# Substitutions in a minibinder against a PASTA domain-containing protein

The target is a PASTA domain-containing protein from Mycolicibacterium diernhoferi.

Target sequence: MSVALAPAANAAPSVWVMPDLQGMNLAKAQELYSSTVGESGPWLEYISNAGPYAGSVRSLSVWQVCKQSPSPGRKINAKSWTAVAVNRPGQC

Starting minibinder: SAAENIIDAMNIFHDIEDELGVDVYHREFRRAIREAARLPRSERRRALARVLRREVRRRRRRAQ

Co-folded model of the target and the binder:
């Protein structure tokens, strides 16, 4: 029962709680993120040391999440900028 | 690392938003956050605070 969501049913923008993605395989982190915010949430940006991550979906599984923004537990909405810093496993 | 510095700057930005009680559209501040991430951590917060305080002033004038 979503009693905490008080807005009108036809315009219910969502607020979500940022999940803990730290240390996860990036492909798994994206799955957890998507299951948390669904299709209406902000996309999760991946940032590598060489600038914006340019990998494909298949390349997600070779990366590890080093840090995230926002921190776990913070509220996010559709306007939030959510991102993870990524590196090869063990390179954080 | 450069990526981790950007994430740190984003988190500092969120902390200042909370302190000032504002909720901004973060995409409009990506460049400012990336530029702050290139500063030493001790300078990063002051740079981001200036950006957010300017935005607060703009919103107050727009509400008039």

Every structure and binding effect described here is a computed prediction, and nothing has been measured.

## Trial 1: Arg30→Glu

Arg30, in the binder's second helix, forms a salt bridge with the target's Glu45 and lies against its Trp81. With glutamate there, predicted affinity is higher, and this variant becomes the parent, the best design so far, on which further substitutions are made.

Glu30 still touches Trp81, while the binder's Arg27 takes up the bridge to Glu45 and also reaches Trp81. A glutamate about one helical turn from both Arg27 and Arg34 may relieve repulsion among the binder's arginines and help position them.

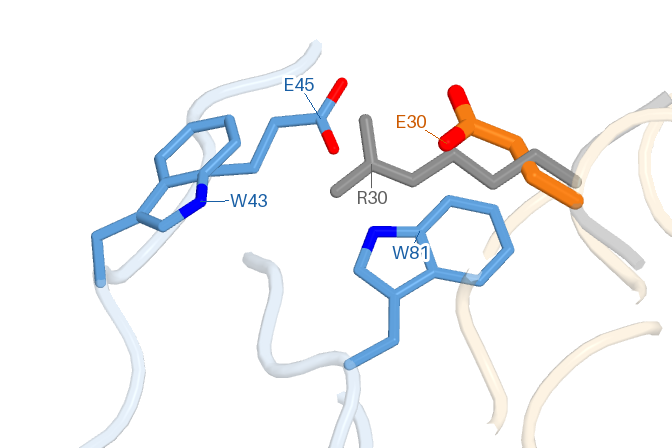
Arg30→Glu beside the target's Trp43, Glu45 and Trp81, with the old side chain in gray, the new one in orange and target residues in blue. Dashes in these pictures mark polar contacts in a single prediction; the text goes by what most predictions agree on, which may be fewer bonds.

## Trial 2: His14→Gln and Arg27→Ile

His14, in the first helix, hydrogen-bonds to the target's Ser69 and touches Pro70, while Arg27 engages Glu45 and Trp81. Replacing both is expected to hurt, so the parent stays.

Gln14 keeps the histidine's contacts and adds a backbone hydrogen bond to the target's Arg74, but Ile27 makes no lasting contact. Losing the arginine's charge and reach is the likelier cause, though the pairing leaves that unproven.

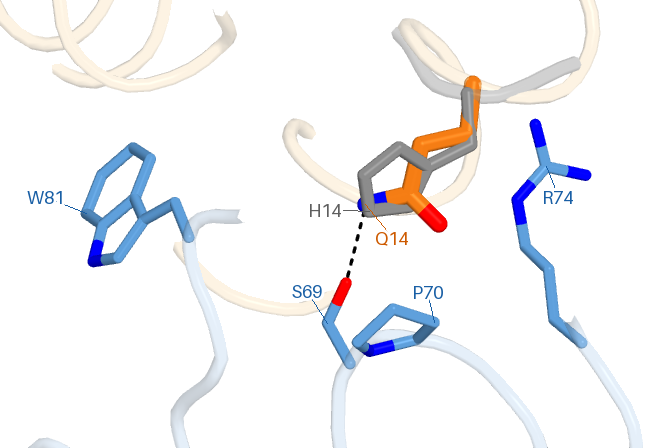
His14→Gln with the target's Ser69, Pro70, Arg74 and Trp81.

## Trial 3: His26→Thr and Arg41→Ala

His26, at the start of the second helix, rests against the target's Trp81. Arg41, in the third helix, has no stable contact with the target. Together the substitutions give higher predicted affinity, and both are carried forward.

Thr26 only grazes Trp81, and Ala41 remains out of contact. A smaller residue at 26 might ease crowding around the tryptophan, but the contacts offer no clear explanation, and neither substitution can be credited alone.

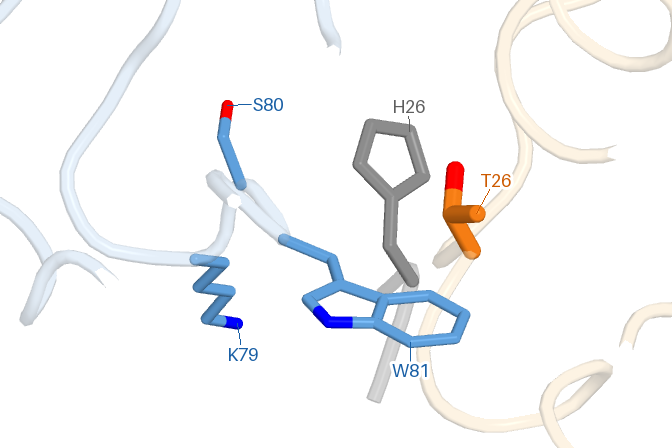
His26→Thr near the target's Lys79, Ser80 and Trp81.

## Trial 4: Glu30→Leu

The parent's Glu30 lies against the target's Trp81. Leucine lowers predicted affinity, and the glutamate is retained.

Leu30 also touches Trp81, and the binder's Thr26 settles against it too, but Arg34 loses its salt bridge to the target's Glu45. A hydrophobic side chain might seem a natural partner for tryptophan, yet the result suggests that Glu30's charge matters more, perhaps by organizing the surrounding arginines.

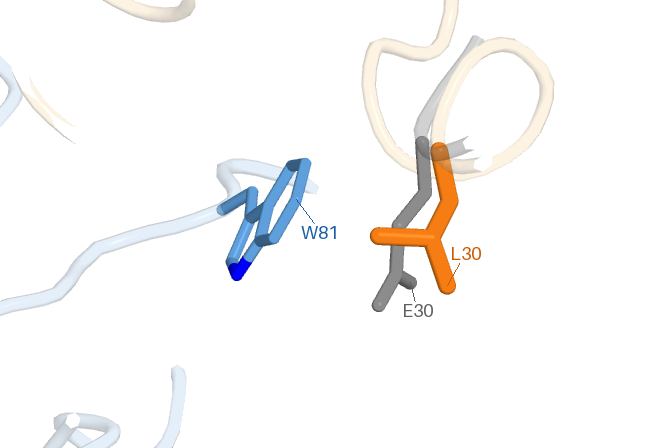
Glu30→Leu next to the target's Trp81.

## Trial 5: Arg34→Leu

Arg34, further along the second helix, forms a salt bridge with the target's Glu45. Predicted affinity is about the same with leucine, and the parent is kept.

Leu34 has no bridge and merely brushes the target's Pro52. This ion pair therefore seems dispensable, possibly because Arg27 already partners Glu45. Its loss alone probably does not explain the result with Leu30.

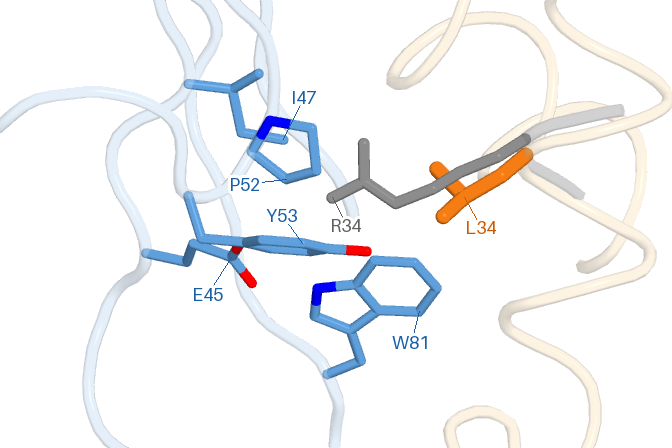
Arg34→Leu among the target's Glu45, Ile47, Pro52, Tyr53 and Trp81.

## Trial 6: Tyr25→Val

Tyr25 sits in the loop between the first two helices and leans on the target's Lys79. Valine is expected to help, and it joins the parent.

Val25 touches the same lysine, so the contacts do not account for the gain. A compact, branched side chain may fit the nonpolar stem of Lys79 more easily, or may steady the binder's loop.

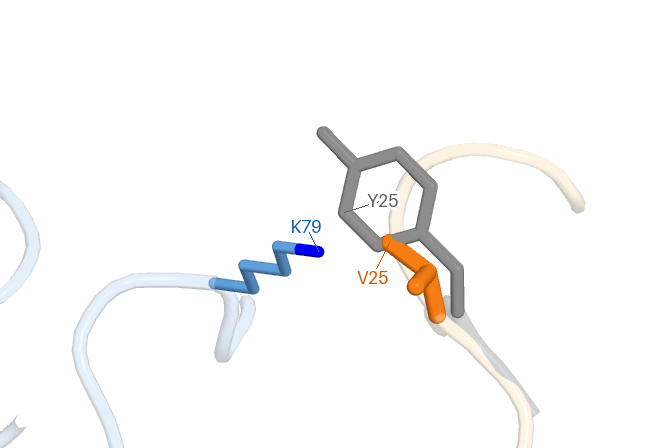
Tyr25→Val beside the target's Lys79.

## Trial 7: Ile7→Arg and Asp18→Glu

Both positions are in the first helix. Ile7 nestles among the target's strand residues Lys67, Gln68, Ser69, Ala83, Val84 and Ala85, and Asp18 forms a salt bridge with Arg74. Predicted affinity falls sharply, and neither substitution is kept.

The variant cannot be placed reliably on the target, so its contacts are unknown. Arg7 is the main suspect, since it would force a long, charged side chain into a snug site beside Lys67. Glu18 preserves the charge and is chemically milder, although it is not tested separately.

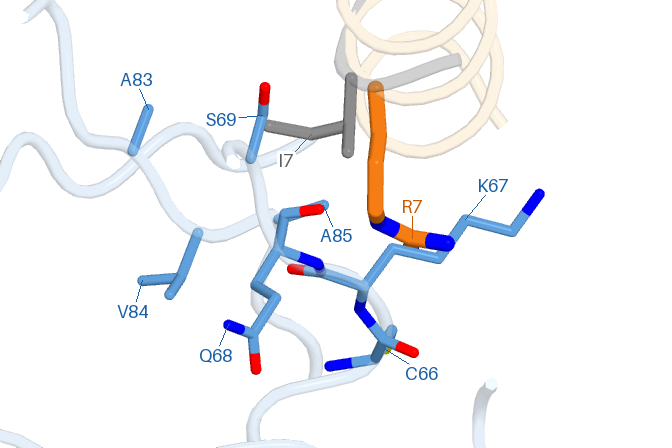
Ile7→Arg, with the variant overlaid on the parent's pose, among the target's Cys66, Lys67, Gln68, Ser69, Ala83, Val84 and Ala85.

## Trial 8: Glu4→Gly and Asn11→His

In the first helix, Glu4 touches the target's Cys66 and Lys67, while Asn11 hydrogen-bonds to Ser69 and the backbone of Gln68. The pair leaves predicted affinity essentially unchanged and is not adopted.

Gly4 hardly reaches Lys67 and Ala85. His11 keeps the bond to Gln68 and touches Ser69 without bonding to it. The binder's Asp8 also stops leaning on Lys67, and its Met10 leaves Ala83. Both positions appear tolerant, though opposing effects could be cancelling.

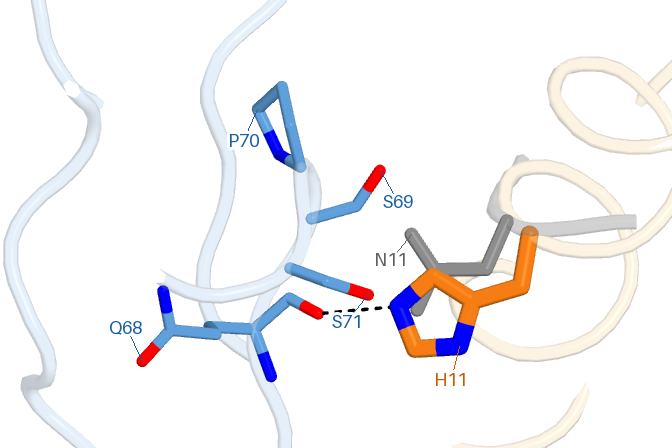
Asn11→His with the target's Gln68, Ser69, Pro70 and Ser71.

## Trial 9: Met10→Asp

Met10 extends from the first helix across the target's Ser69, Trp81 and Ala83. With aspartate, predicted affinity is much lower, so methionine stays.

Asp10 gains a hydrogen bond to Ser69 and still touches Trp81, which the binder's Ile6 now reaches as well, but the Ala83 contact is gone. A new hydrogen bond probably cannot repay the cost of stripping water from a carboxylate and losing methionine's nonpolar surface.

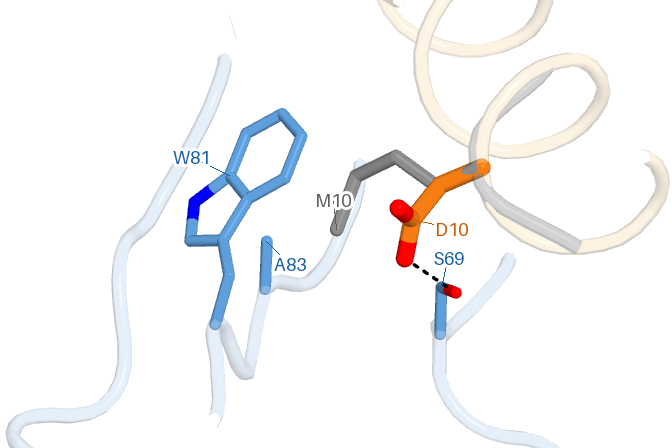
Met10→Asp against the target's Ser69, Trp81 and Ala83.

## Trial 10: Val25→Met and Arg27→Phe

Val25 touches the target's Lys79, and Arg27 pairs with Glu45 while lying along Trp81. These substitutions are expected to hurt, and the parent stands.

Met25 keeps the Lys79 contact. Phe27 meets Ser80 and Trp81 but cannot form the salt bridge. As with Ile27, removing the positive charge accompanies a decline, suggesting that aromatic contact is no replacement. The longer side chain at 25 may also contribute.

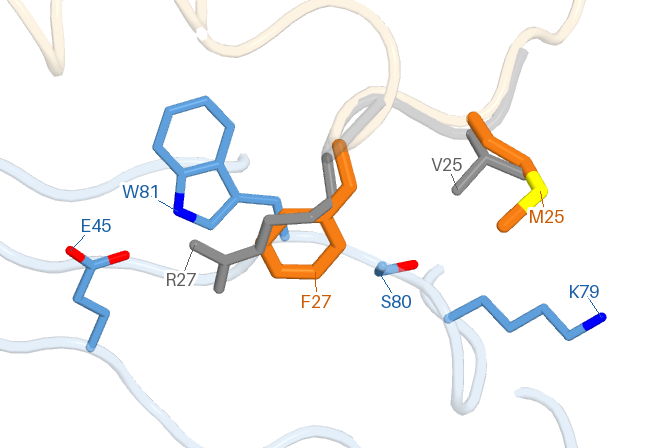
Arg27→Phe and Val25→Met with the target's Glu45, Lys79, Ser80 and Trp81.

## Trial 11: Glu4→Gln

Glu4 lies against the target's Cys66 and Lys67. Swapping its acid for an amide makes little difference to predicted affinity, and the parent keeps glutamate.

Gln4 preserves both contacts and adds a hydrogen bond to the backbone of the target's Cys92. The negative charge seems unnecessary here, and the new bond may simply replace one made with water.

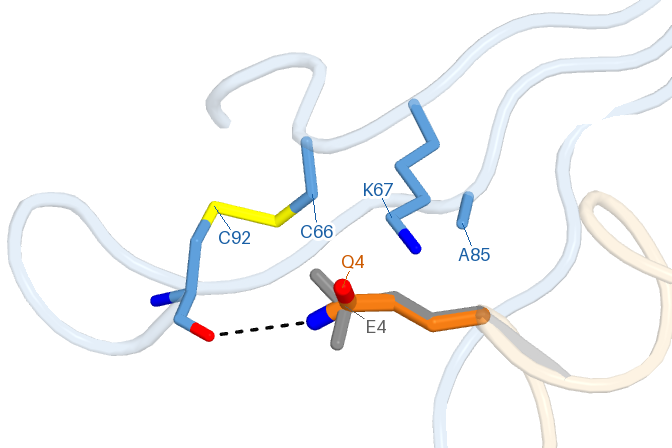
Glu4→Gln near the target's Cys66, Lys67, Ala85 and Cys92.

## Trial 12: Ala3→Met and Glu4→Asp

Ala3, early in the first helix, fits against the target's Ile47, Ser48 and Ala85, and makes a backbone hydrogen bond to Asn49. Glu4 touches Cys66 and Lys67. Predicted affinity is lower for this pair, which is dropped.

Met3 touches the same residues as alanine, and Asp4 keeps only Lys67. The hydrogen bonds from binder positions 1, 2 and 3 to Asn49 disappear, as does Ile6's contact with Ile47, although the binder's Glu17 gains a bridge to Arg74. Given the earlier tolerance at position 4, the likelier cause is methionine's bulk displacing the end of the helix.

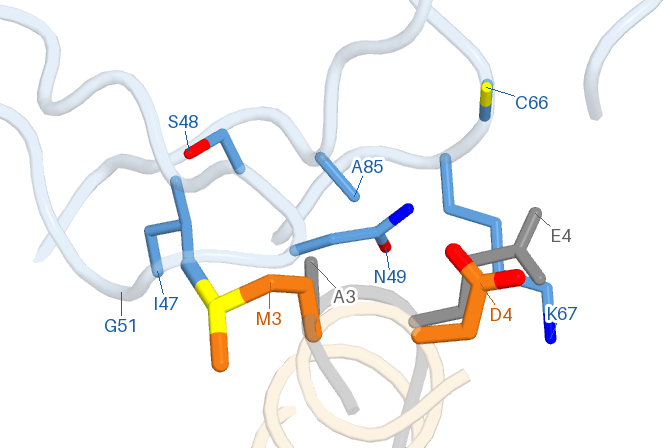
Ala3→Met and Glu4→Asp with the target's Ile47, Ser48, Asn49, Gly51, Cys66, Lys67 and Ala85.

## Trial 13: Ser1→His

Ser1, at the binder's N-terminus, hydrogen-bonds to the target's Asn49. Histidine is expected neither to help nor to hurt appreciably, and serine remains.

His1 loses the bond and only skims the target's Asn49, Asn87, Gln91 and Cys92. Chain ends are often mobile, which may explain why this bond seems to count for little.

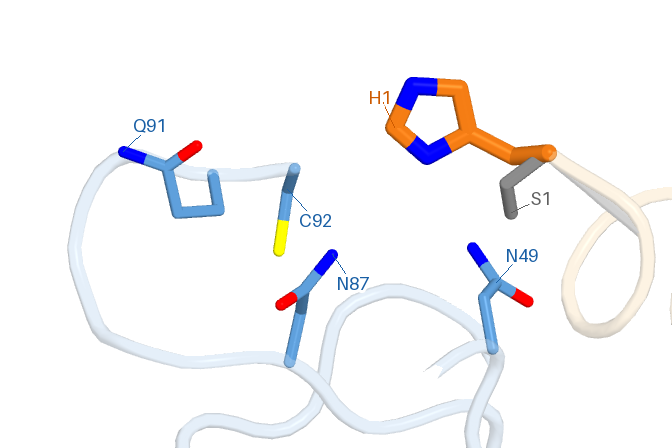
Ser1→His near the target's Asn49, Asn87, Gln91 and Cys92.

## Trial 14: Asp18→Trp and Thr26→Trp

Asp18 forms a salt bridge with the target's Arg74, and Thr26 rests against Trp81 in the current parent. Placing tryptophan at both positions lowers predicted affinity greatly, so the parent is unchanged.

Trp18 finds no steady partner, though the binder's Asp15 now bridges to Arg74. Trp26 touches the target's Ser80 and Trp81 and hydrogen-bonds to the backbone of Lys79. Meanwhile the binder's Val25 loses contact with Lys79, Arg27 with Trp81, and His14 with Arg74. The large ring at 26 may push its neighbors away, but losing Asp18 could matter too.

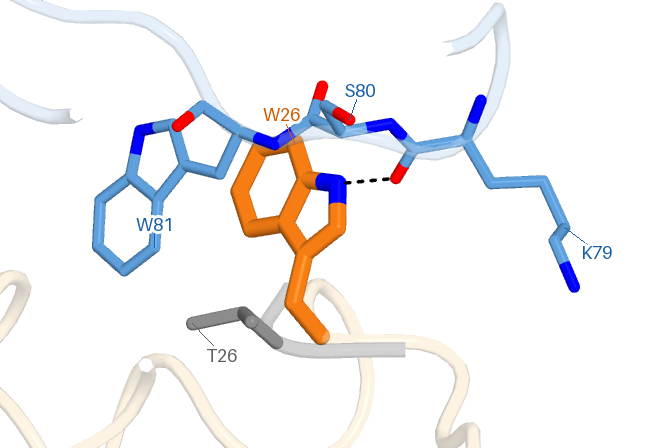
Thr26→Trp beside the target's Lys79, Ser80 and Trp81.

## Trial 15: Ala3→Gly and Ile33→Trp

Ala3 sits against the target's Ile47, Ser48 and Ala85 and bonds to Asn49, while Ile33, in the second helix, touches Trp81. The combination is expected to hurt badly and is set aside.

Gly3 trades alanine's contacts for a hydrogen bond between its backbone and that of Ser48, and Trp33 still meets Trp81. The binder's Ala2 loses its bond to Asn49 and Val25 leaves Lys79, while Ser1 moves against Asn49 and His14 gains bonds to Ser69 and Arg74. Glycine may leave a gap and loosen the helix, and tryptophan may crowd the interface. Their effects cannot be separated.

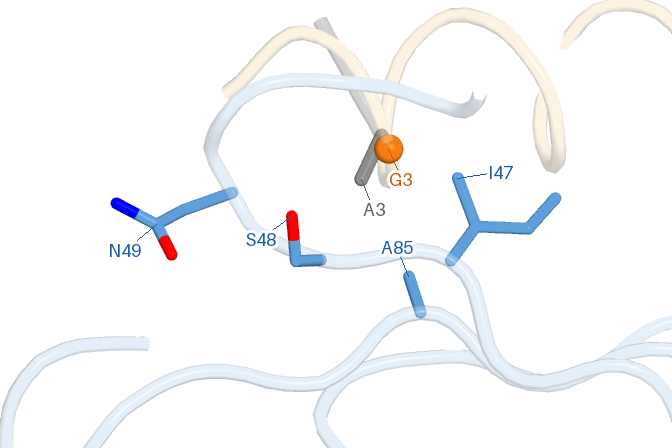
Ala3→Gly with the target's Ile47, Ser48, Asn49 and Ala85.

## Trial 16: Met10→Phe and Glu30→Gln

Met10 covers the target's Ser69, Trp81 and Ala83. Glu30 touches Trp81 and sits close to the like-charged Glu45. Predicted affinity is far lower with both replaced, and the parent is retained.

Phe10 and Gln30 touch the same surfaces as before, and the like-charge pairing is gone, but Arg27 no longer bridges to Glu45. This fits the idea that Glu30 positions Arg27. The rigid phenyl ring may also fit less well than flexible methionine, so the cause remains uncertain.

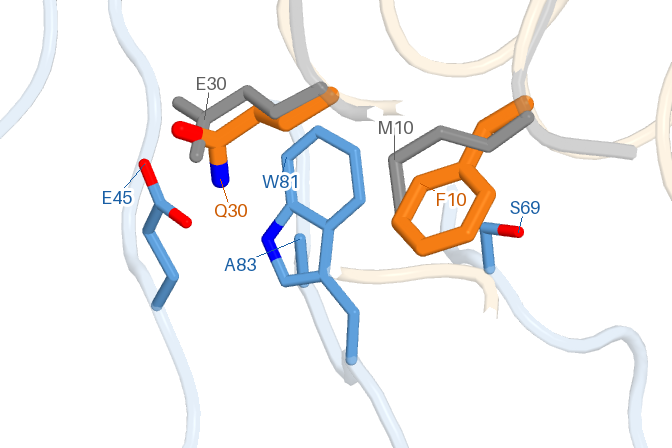
Met10→Phe and Glu30→Gln with the target's Glu45, Ser69, Trp81 and Ala83.

## The best design and what the target wants

The best design comes from trial 6 and carries Tyr25→Val, His26→Thr, Arg30→Glu and Arg41→Ala. Its predicted affinity is far higher than that of the starting design, and its interface is modelled with confidence.

Final sequence: SAAENIIDAMNIFHDIEDELGVDVVTREFERAIREAARLPASERRRALARVLRREVRRRRRRAQ

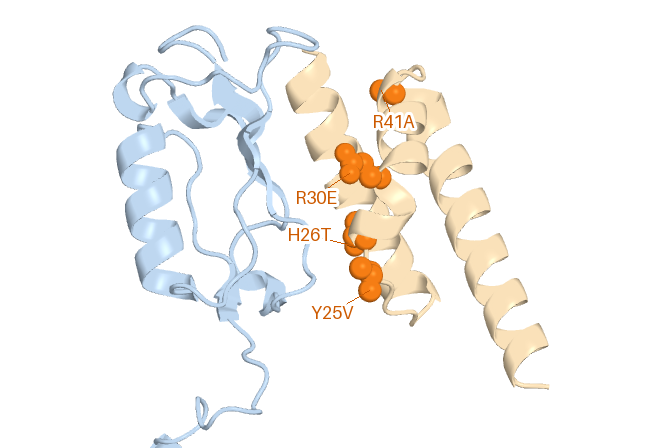
The whole final complex, with the target in pale blue, the binder in pale orange and side chains that differ from the start as orange spheres.

The predictions favor a first helix that lays closely fitting nonpolar side chains on the target's strands: small Ala3 by Ile47 and Ala85, branched Ile7 between Lys67 and Ala83, and flexible Met10 beside Trp81. Polar Asn11 at Gln68 and Ser69, and acidic Asp18 at Arg74, accompany this core, though their individual value is unresolved.

Around the target's Lys79 and Trp81, the predictions favor compact Val25 and Thr26, with Ile33 retained. They also favor positively charged Arg27 facing the target's Glu45, with acidic Glu30 alongside. Binder positions 1, 4 and 34 appear more forgiving.

The changes to avoid are charge at 7 or 10, removal of the charge at 27 or 30, a different size at 3, and large rings at 10, 18, 26 or 33. Of these, only Asp10 and Leu30 are tested alone, so the other warnings are inferences from paired substitutions.